Tuning a minibinder against a YhcH/YjgK/YiaL family protein

The target is a YhcH/YjgK/YiaL family protein from Streptococcus parauberis: MIFDQLSNLAQYKGIHPELDNAIDYLILDDYKTLQVGSHHIKGDEIILHVSETDLNDVDQSVYEYHETYADIHLLLVGQESLSYGYGKTDEIASFKNDDDFGLVTCQQSCSMGLGIDSFAIFFPKESHQPGQQLGNDKHIKKVVVKVLMN

The starting design is a 69-residue minibinder: NVFNYLFNGEIDWLAERRLERRKERKPEKIELGDNTGVFELDGYVFVFVLEDKELDVYVYTKEEFEKLQ

This is the structural model for those sequences.
């Protein structure tokens, strides 16, 4: 997983061709004006979701993971806490290929504070828990970029 | 509560994939309880059901959802 200042995003080119394409798109800043909803930037290879919500105060032991897509997490408004989990222990929801999604518990984790000036990348098979309330402000507008990694 | 997590997490991605498949087989009746969650987006009602480690997501119009109850 990667967590860094948004100004450093270009340093992470060279890992995967579709990740490079996603980074090149994000650097243009055009995504910041997109409306809430799903945007197919490049077919099914790069899909960008814009959402706006009020976070719940959640104490969770459950983590999600994907097997084919990486996630890039960005904020347009507000802040959230997110966690990287490792040492998968129990399945909570069995992995579904059609959804590229499963839920597990993890042995250990690391929490990070995401703001408008930072980003997080979770690669395939990396368990993560986004969308935790940070501080008193529940309102966020967020971007999640799904990047297909074969 | 798994559903509190789902509503704070990447629910938009699951919702979009299930919305594309909204005409697939879905129950005509669902009992709401501790193993279910309900989420509204763009005029659709998404019913999440976790049973025996199977997370299913069903998509209804508001009119269809009212008929389930």
């Amino acid at each position: 997983m990667i967590f860094d200042q948004l100004s450093n995003l270009a340093q992470y080119k060279g890992i995967h061709p579709e990740l490079d394409n996603a980074i090149d798109y994000l650097i243009l800043d055009d995504y910041k004006t997109l409306q809430v909803g799903s945007h197919h930037i490049k077919g099914d290879e790069i899909i960008l979701h814009v959402s706006e919500t009020d976070l719940n105060d959640v104490d969770q032991s459950v983590y999600e993971y994907h097997e084919t897509y990486a996630d890039i997490h960005l904020l347009l408004v507000g802040q959230e806490s997110l966690s990287y989990g490792y040492g998968k222990t129990d399945e909570i929801a069995s992995f579904k290929n059609d959804d590229d999604f499963g839920l597990v518990t993890c042995q250990q984790s690391c929490s990070m504070g995401l703001g408008i000036d930072s980003f997080a990348i979770f690669f395939p098979k990396e368990s993560h828990q986004p969308g935790q309330q940070l501080g008193n402000d529940k309102h966020i507008k967020k971007v999640v970029v799904k990047v297909l990694m074969n | 509560n798994v559903f509190n997590y789902l509503f704070n997490g990447e629910i938009d991605w699951l919702a979009e994939r299930r919305l594309e498949r909204r005409k697939e087989r879905k129950p005509e009746k669902i009992e709401l309880g501790d193993n279910t969650g309900v989420f509204e987006l763009d005029g659709y009602v998404f019913v999440f059901v976790l049973e025996d480690k199977e997370l299913d997501v069903y998509v209804y119009t508001k009119e269809e959802f009212e008929k389930l109850q």

The binder's opening loop and first helix lie across target strands bearing H49, F101 and the charged residues E64, D71 and K146. Arginines further along that helix reach target D98 and D99, while binder residues 53 to 56 run beside the target loop holding S94 and K96. Nothing here is measured; every structure and outcome is predicted. Each round mutates the best design so far.

D12E/V57I: keep or toss? Keep; predicted binding improves, and this becomes the best design so far. Binder D12 only grazes target S51, whereas the longer E12 rests against target H49 and hydrogen-bonds to it. I57, on the binder's third strand, gains a faint contact with target D99. The pose also shifts, giving binder N4 a backbone hydrogen bond with target D59. Glutamate's extra reach is a plausible cause, but this round does not separate the two mutations.

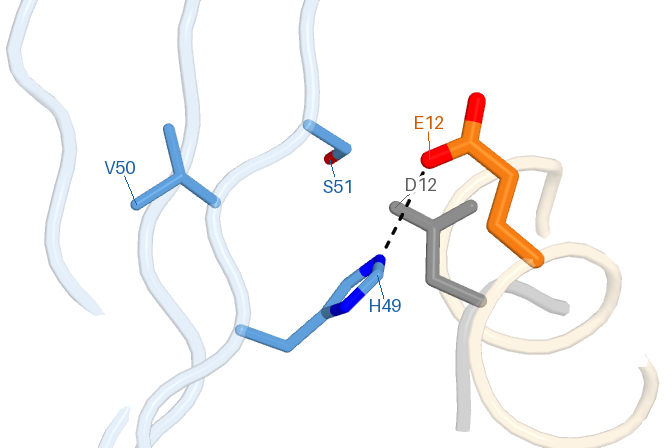
D12E beside target H49, V50 and S51, with the old side chain gray, the new one orange and target residues blue. These views use one predicted model apiece and draw its polar contacts as dashes; only those that persist from model to model count as bonds in the text.

Is E12H/R17K likely to hurt the interaction? Yes, it is predicted to, and the pair is dropped. In the binder's helix, H12 loses the hydrogen bond to target H49 and only brushes S51. K17 keeps arginine's bond to the backbone of target D98 and adds contact with D99. The contacts make position 12 the likelier source of the loss, though either mutation could contribute.

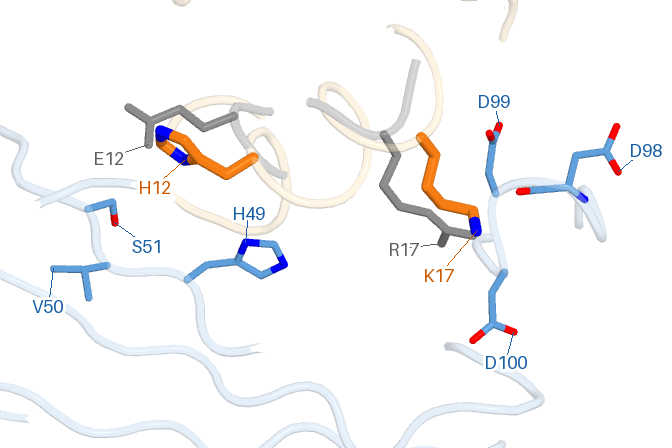
E12H and R17K with target H49, S51, D98 and D99.

Is E10I a favourable change for binding? No, it is predicted to be strongly unfavourable, so E10 stays. Isoleucine at this helix position still touches target E64 and F101, but cannot form glutamate's salt bridge with K146. Removing an acid from beside target E64 might look attractive, yet a hydrocarbon side chain probably leaves the surrounding charges poorly compensated.

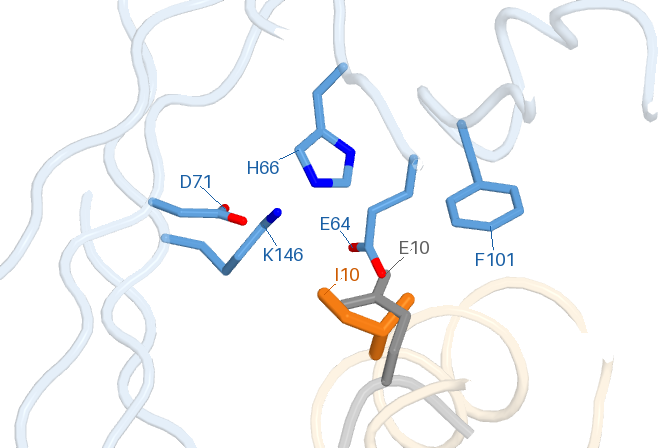
E10I among target E64, H66, D71, F101 and K146.

How does R21S affect recognition of the target? Predicted recognition is essentially the same, and R21 is retained. This helix arginine forms a salt bridge with target D99 and a hydrogen bond to the backbone of D98. Serine makes no lasting contact, and binder R17 loses its bond to D98 too. These interactions seem dispensable, perhaps because water replaces them at little cost.

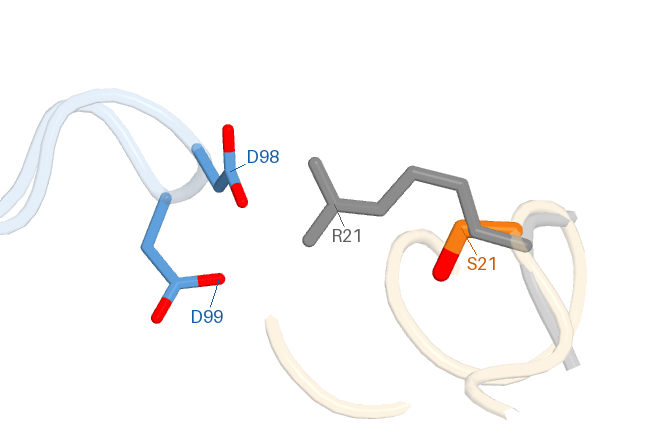
R21S with target D98 and D99.

Should W13Y be kept or tossed? Kept; modelled binding improves, making this the best design so far. On the binder's helix, tryptophan lies against target I47 and K146, and tyrosine against H49 and K146. Further along, binder R17 trades its bond to target D98 for a salt bridge with D44, and binder E20 gains a hydrogen bond to target H40. The smaller ring may let the helix settle better against these strands.

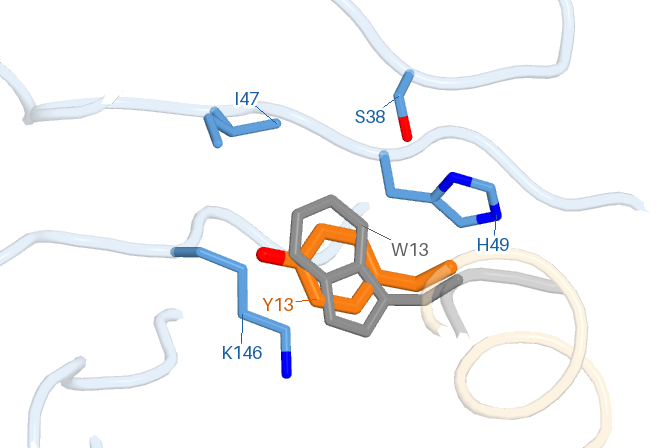
W13Y with target S38, I47, H49 and K146.

Would F7A/N8Q/G9S harm the interaction? No, it is predicted to help, and all three mutations are carried forward. They sit where the binder's opening loop enters the helix. F7 touches target L55, P130, G131, I140 and K142, while A7 keeps only P130. Q8 meets target T53 as N8 does. G9 only skims target H49 and S51, whereas S9 rests on K142. Binder E12 also gains a hydrogen bond to target S51. Losing the bulky ring may allow a better fit nearby, but no single mutation can take the credit.

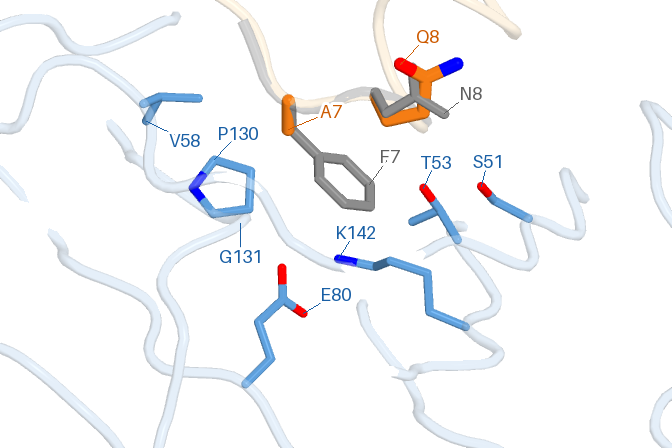
F7A and N8Q with target T53, P130, G131 and K142.

Does Y5W/E12Q favour binding? No, the prediction is unfavourable, and neither mutation is kept. In the binder's loop, W5 preserves tyrosine's contacts with target D59, V62 and I92 and adds a hydrogen bond to D59. Q12 still touches target H49 but loses the hydrogen bonds to H49 and S51. Since glutamine is about as long as glutamate, this suggests that the carboxylate matters, although W5 may share the blame.

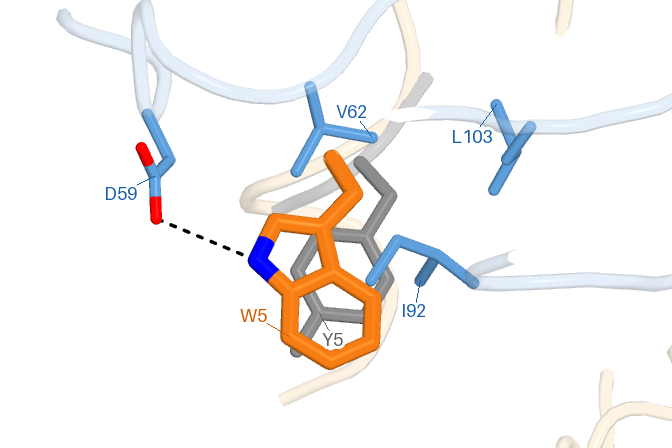
Y5W with target D59, V62, I92 and L103.

What does K53G do to recognition? It looks essentially unchanged in the prediction, so K53 remains. This binder loop residue hydrogen-bonds to target S94 through its backbone, and glycine does the same. The lysine side chain therefore appears to add little. Nearby, binder L55 loses its backbone bond to target K96 without evident cost.

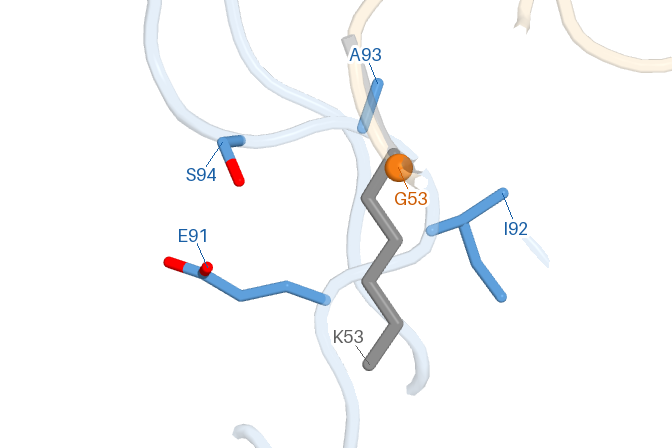
K53G beside target E91, I92, A93 and S94.

L6E/E12S: keep or toss? Toss; predicted binding is far worse. Binder L6, in the opening loop, lies against the ring of target F101, while E6 leaves it and scarcely reaches T53. S12 loses the bonds to target H49 and S51. The pose shifts, and binder N4 and Y5 lose their hold on target D59. A charge is probably a poor substitute for leucine beside an aromatic ring, but its cost cannot be separated from that of E12S.

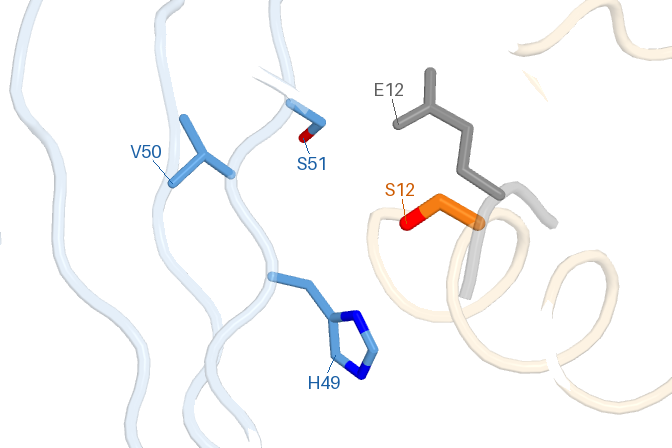
E12S with target H49, V50 and S51.

Is N4G likely to weaken the interaction? Yes, by a large margin in the prediction, and it is discarded. Binder N4 makes a backbone-to-backbone hydrogen bond with target D59, whereas G4 merely grazes V58. Binder Y5 also loses contact with target I92. Glycine has the atoms to make the same bond, so the likely problem is that its flexibility unsettles the opening loop.

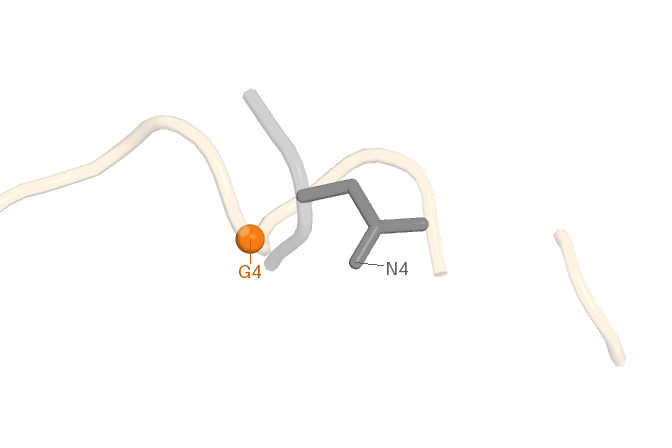
N4G in close-up, with no target residue near enough to be drawn.

Is L14M a favourable mutation? It is predicted to be neutral, and the best design so far keeps L14. Both side chains reach from the binder's helix to target F101. They are hydrophobic and similar in size, which probably explains why either serves.

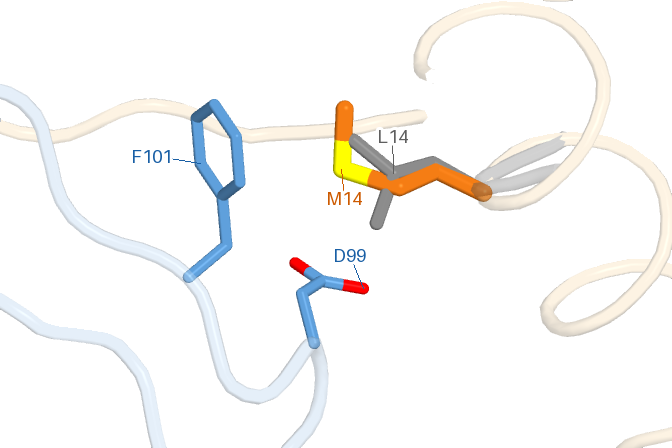
L14M with target D99 and F101.

How does E12S on its own affect recognition? Predicted recognition suffers greatly, so E12 stays. Serine makes no stable target contact and appears too short to replace glutamate's hydrogen bonds to target H49 and S51. The backbone bond between binder N4 and target D59 disappears as well. E12S is thus enough for a large loss, and the earlier L6E/E12S round does not establish that L6E is harmful.

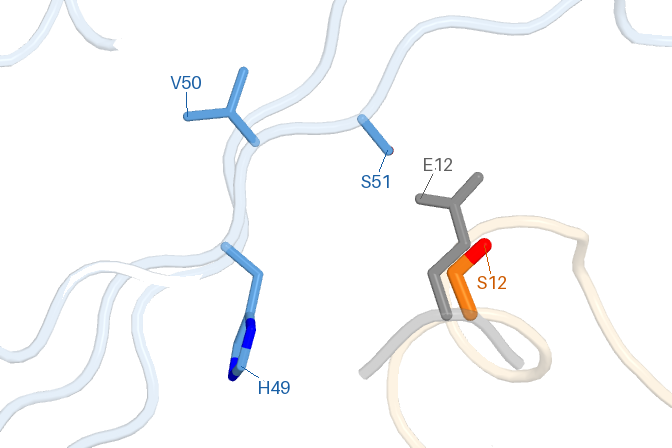
E12S beside target H49, V50 and S51.

Is K53V/L55E one to keep or to toss? Toss; computed binding worsens sharply. V53 loses the binder loop's backbone bonds to target S94. On the binder's third strand, E55 gives up leucine's contact with target F101 and its backbone bond to K96. Binder E54 also loses its salt bridge with target K96. Since glycine is tolerated at 53, the missing lysine is an unlikely cause. Branched valine may distort the backbone, or the new acid may sit badly near target F101 and D99.

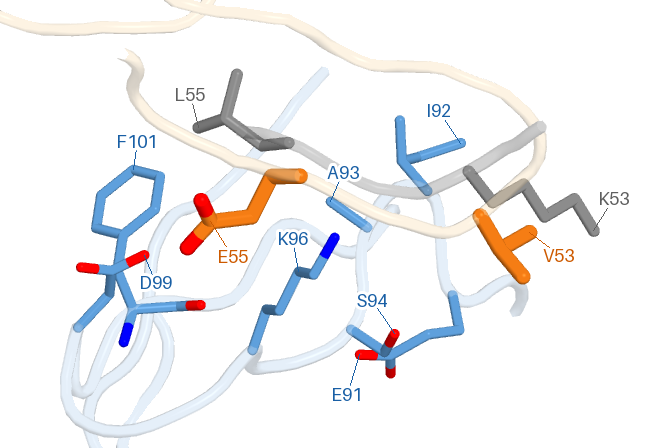
K53V and L55E with target S94, K96, D99 and F101.

Would E10R/E16Y hurt the interaction? No, it is predicted to stay about the same, and the pair is not adopted. Binder E10 pairs with target K146 while lying near the acids E64 and D71. R10 reverses this, forming salt bridges with both acids and a hydrogen bond to target H66 while lying near K146. Further along the helix, Y16 keeps contact with target G37 and S38 and adds H49, but loses the bond to the S38 backbone. The mixed charges around position 10 seem to accept either sign, though the two mutations could be offsetting each other.

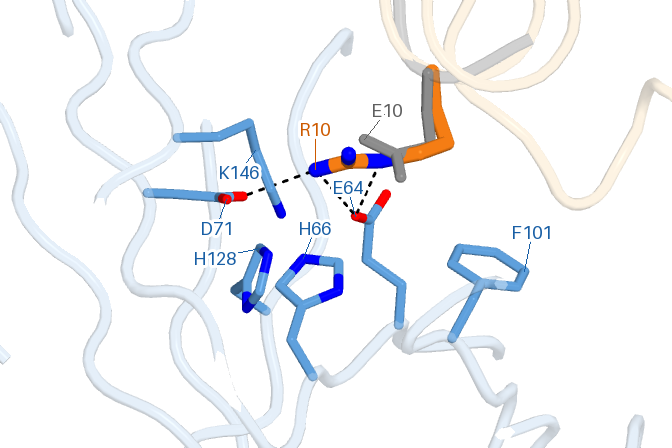
E10R among target E64, H66, D71, F101 and K146.

Is E12P/K53G/I57V favourable for binding? No, it is predicted to be highly unfavourable, and all three are dropped. Binder P12 loses the bonds to target H49 and S51, G53 keeps those to target S94, and V57 loses a faint contact with target D99. Proline is the leading suspect, since it removes the carboxylate and can disrupt a helix, while K53G alone is neutral. This round does not isolate it, however.

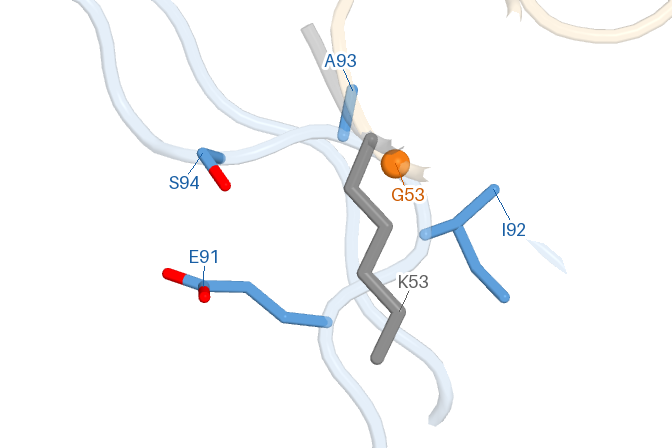
K53G with target E91, I92, A93 and S94.

What is the effect of E10F/E12Y on recognition? Modelled recognition suffers badly, and the best design so far stands. Binder F10 touches target H66 and F101 but has no salt bridge with K146. Y12 lies against target V36 and S51 without glutamate's hydrogen bonds, and the binder's opening loop loses its contacts with target D59. Aromatic bulk apparently fails to replace the helix's polar interactions, though each mutation's share is unknown.

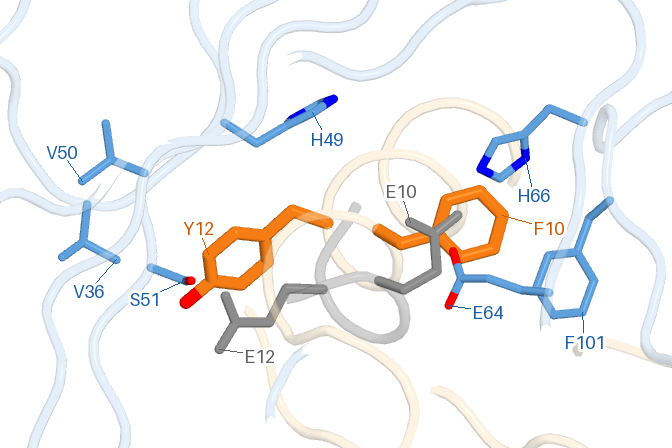
E10F and E12Y with target V36, H49, S51, H66 and F101.

The best design overall carries F7A/N8Q/G9S/D12E/W13Y/V57I. It is predicted to bind far better than the start, and its interface is modelled with confidence.

Its sequence is: NVFNYLAQSEIEYLAERRLERRKERKPEKIELGDNTGVFELDGYVFVFVLEDKELDIYVYTKEEFEKLQ

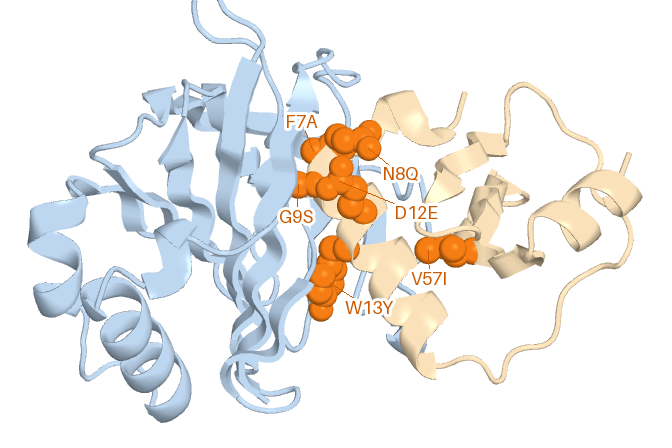
The whole final complex, with the target pale blue, the binder pale orange and side chains that differ from the start as orange spheres.

What does this target want from a binder? The predictions favour a helix anchored by polar side chains. Glutamate at binder position 12 reaches target H49 and S51, and every design that replaces it fares worse, though only serine is tested alone. Position 10 appears to need a charge: glutamate for target K146, or possibly arginine for E64 and D71. Tyrosine is preferred to tryptophan at 13, and either leucine or methionine at 14 suits target F101, which binder L6 and L55 also touch. Binder A7, Q8 and S9 are favoured as a set.

The predictions also favour preserving the backbone bonds from binder N4 to target D59 and from binder position 53 to target S94, while the side chains of binder R21 and K53 look dispensable. They argue against glycine at 4, a hydrophobic residue at 10, any loss of glutamate at 12, and the K53V/L55E combination.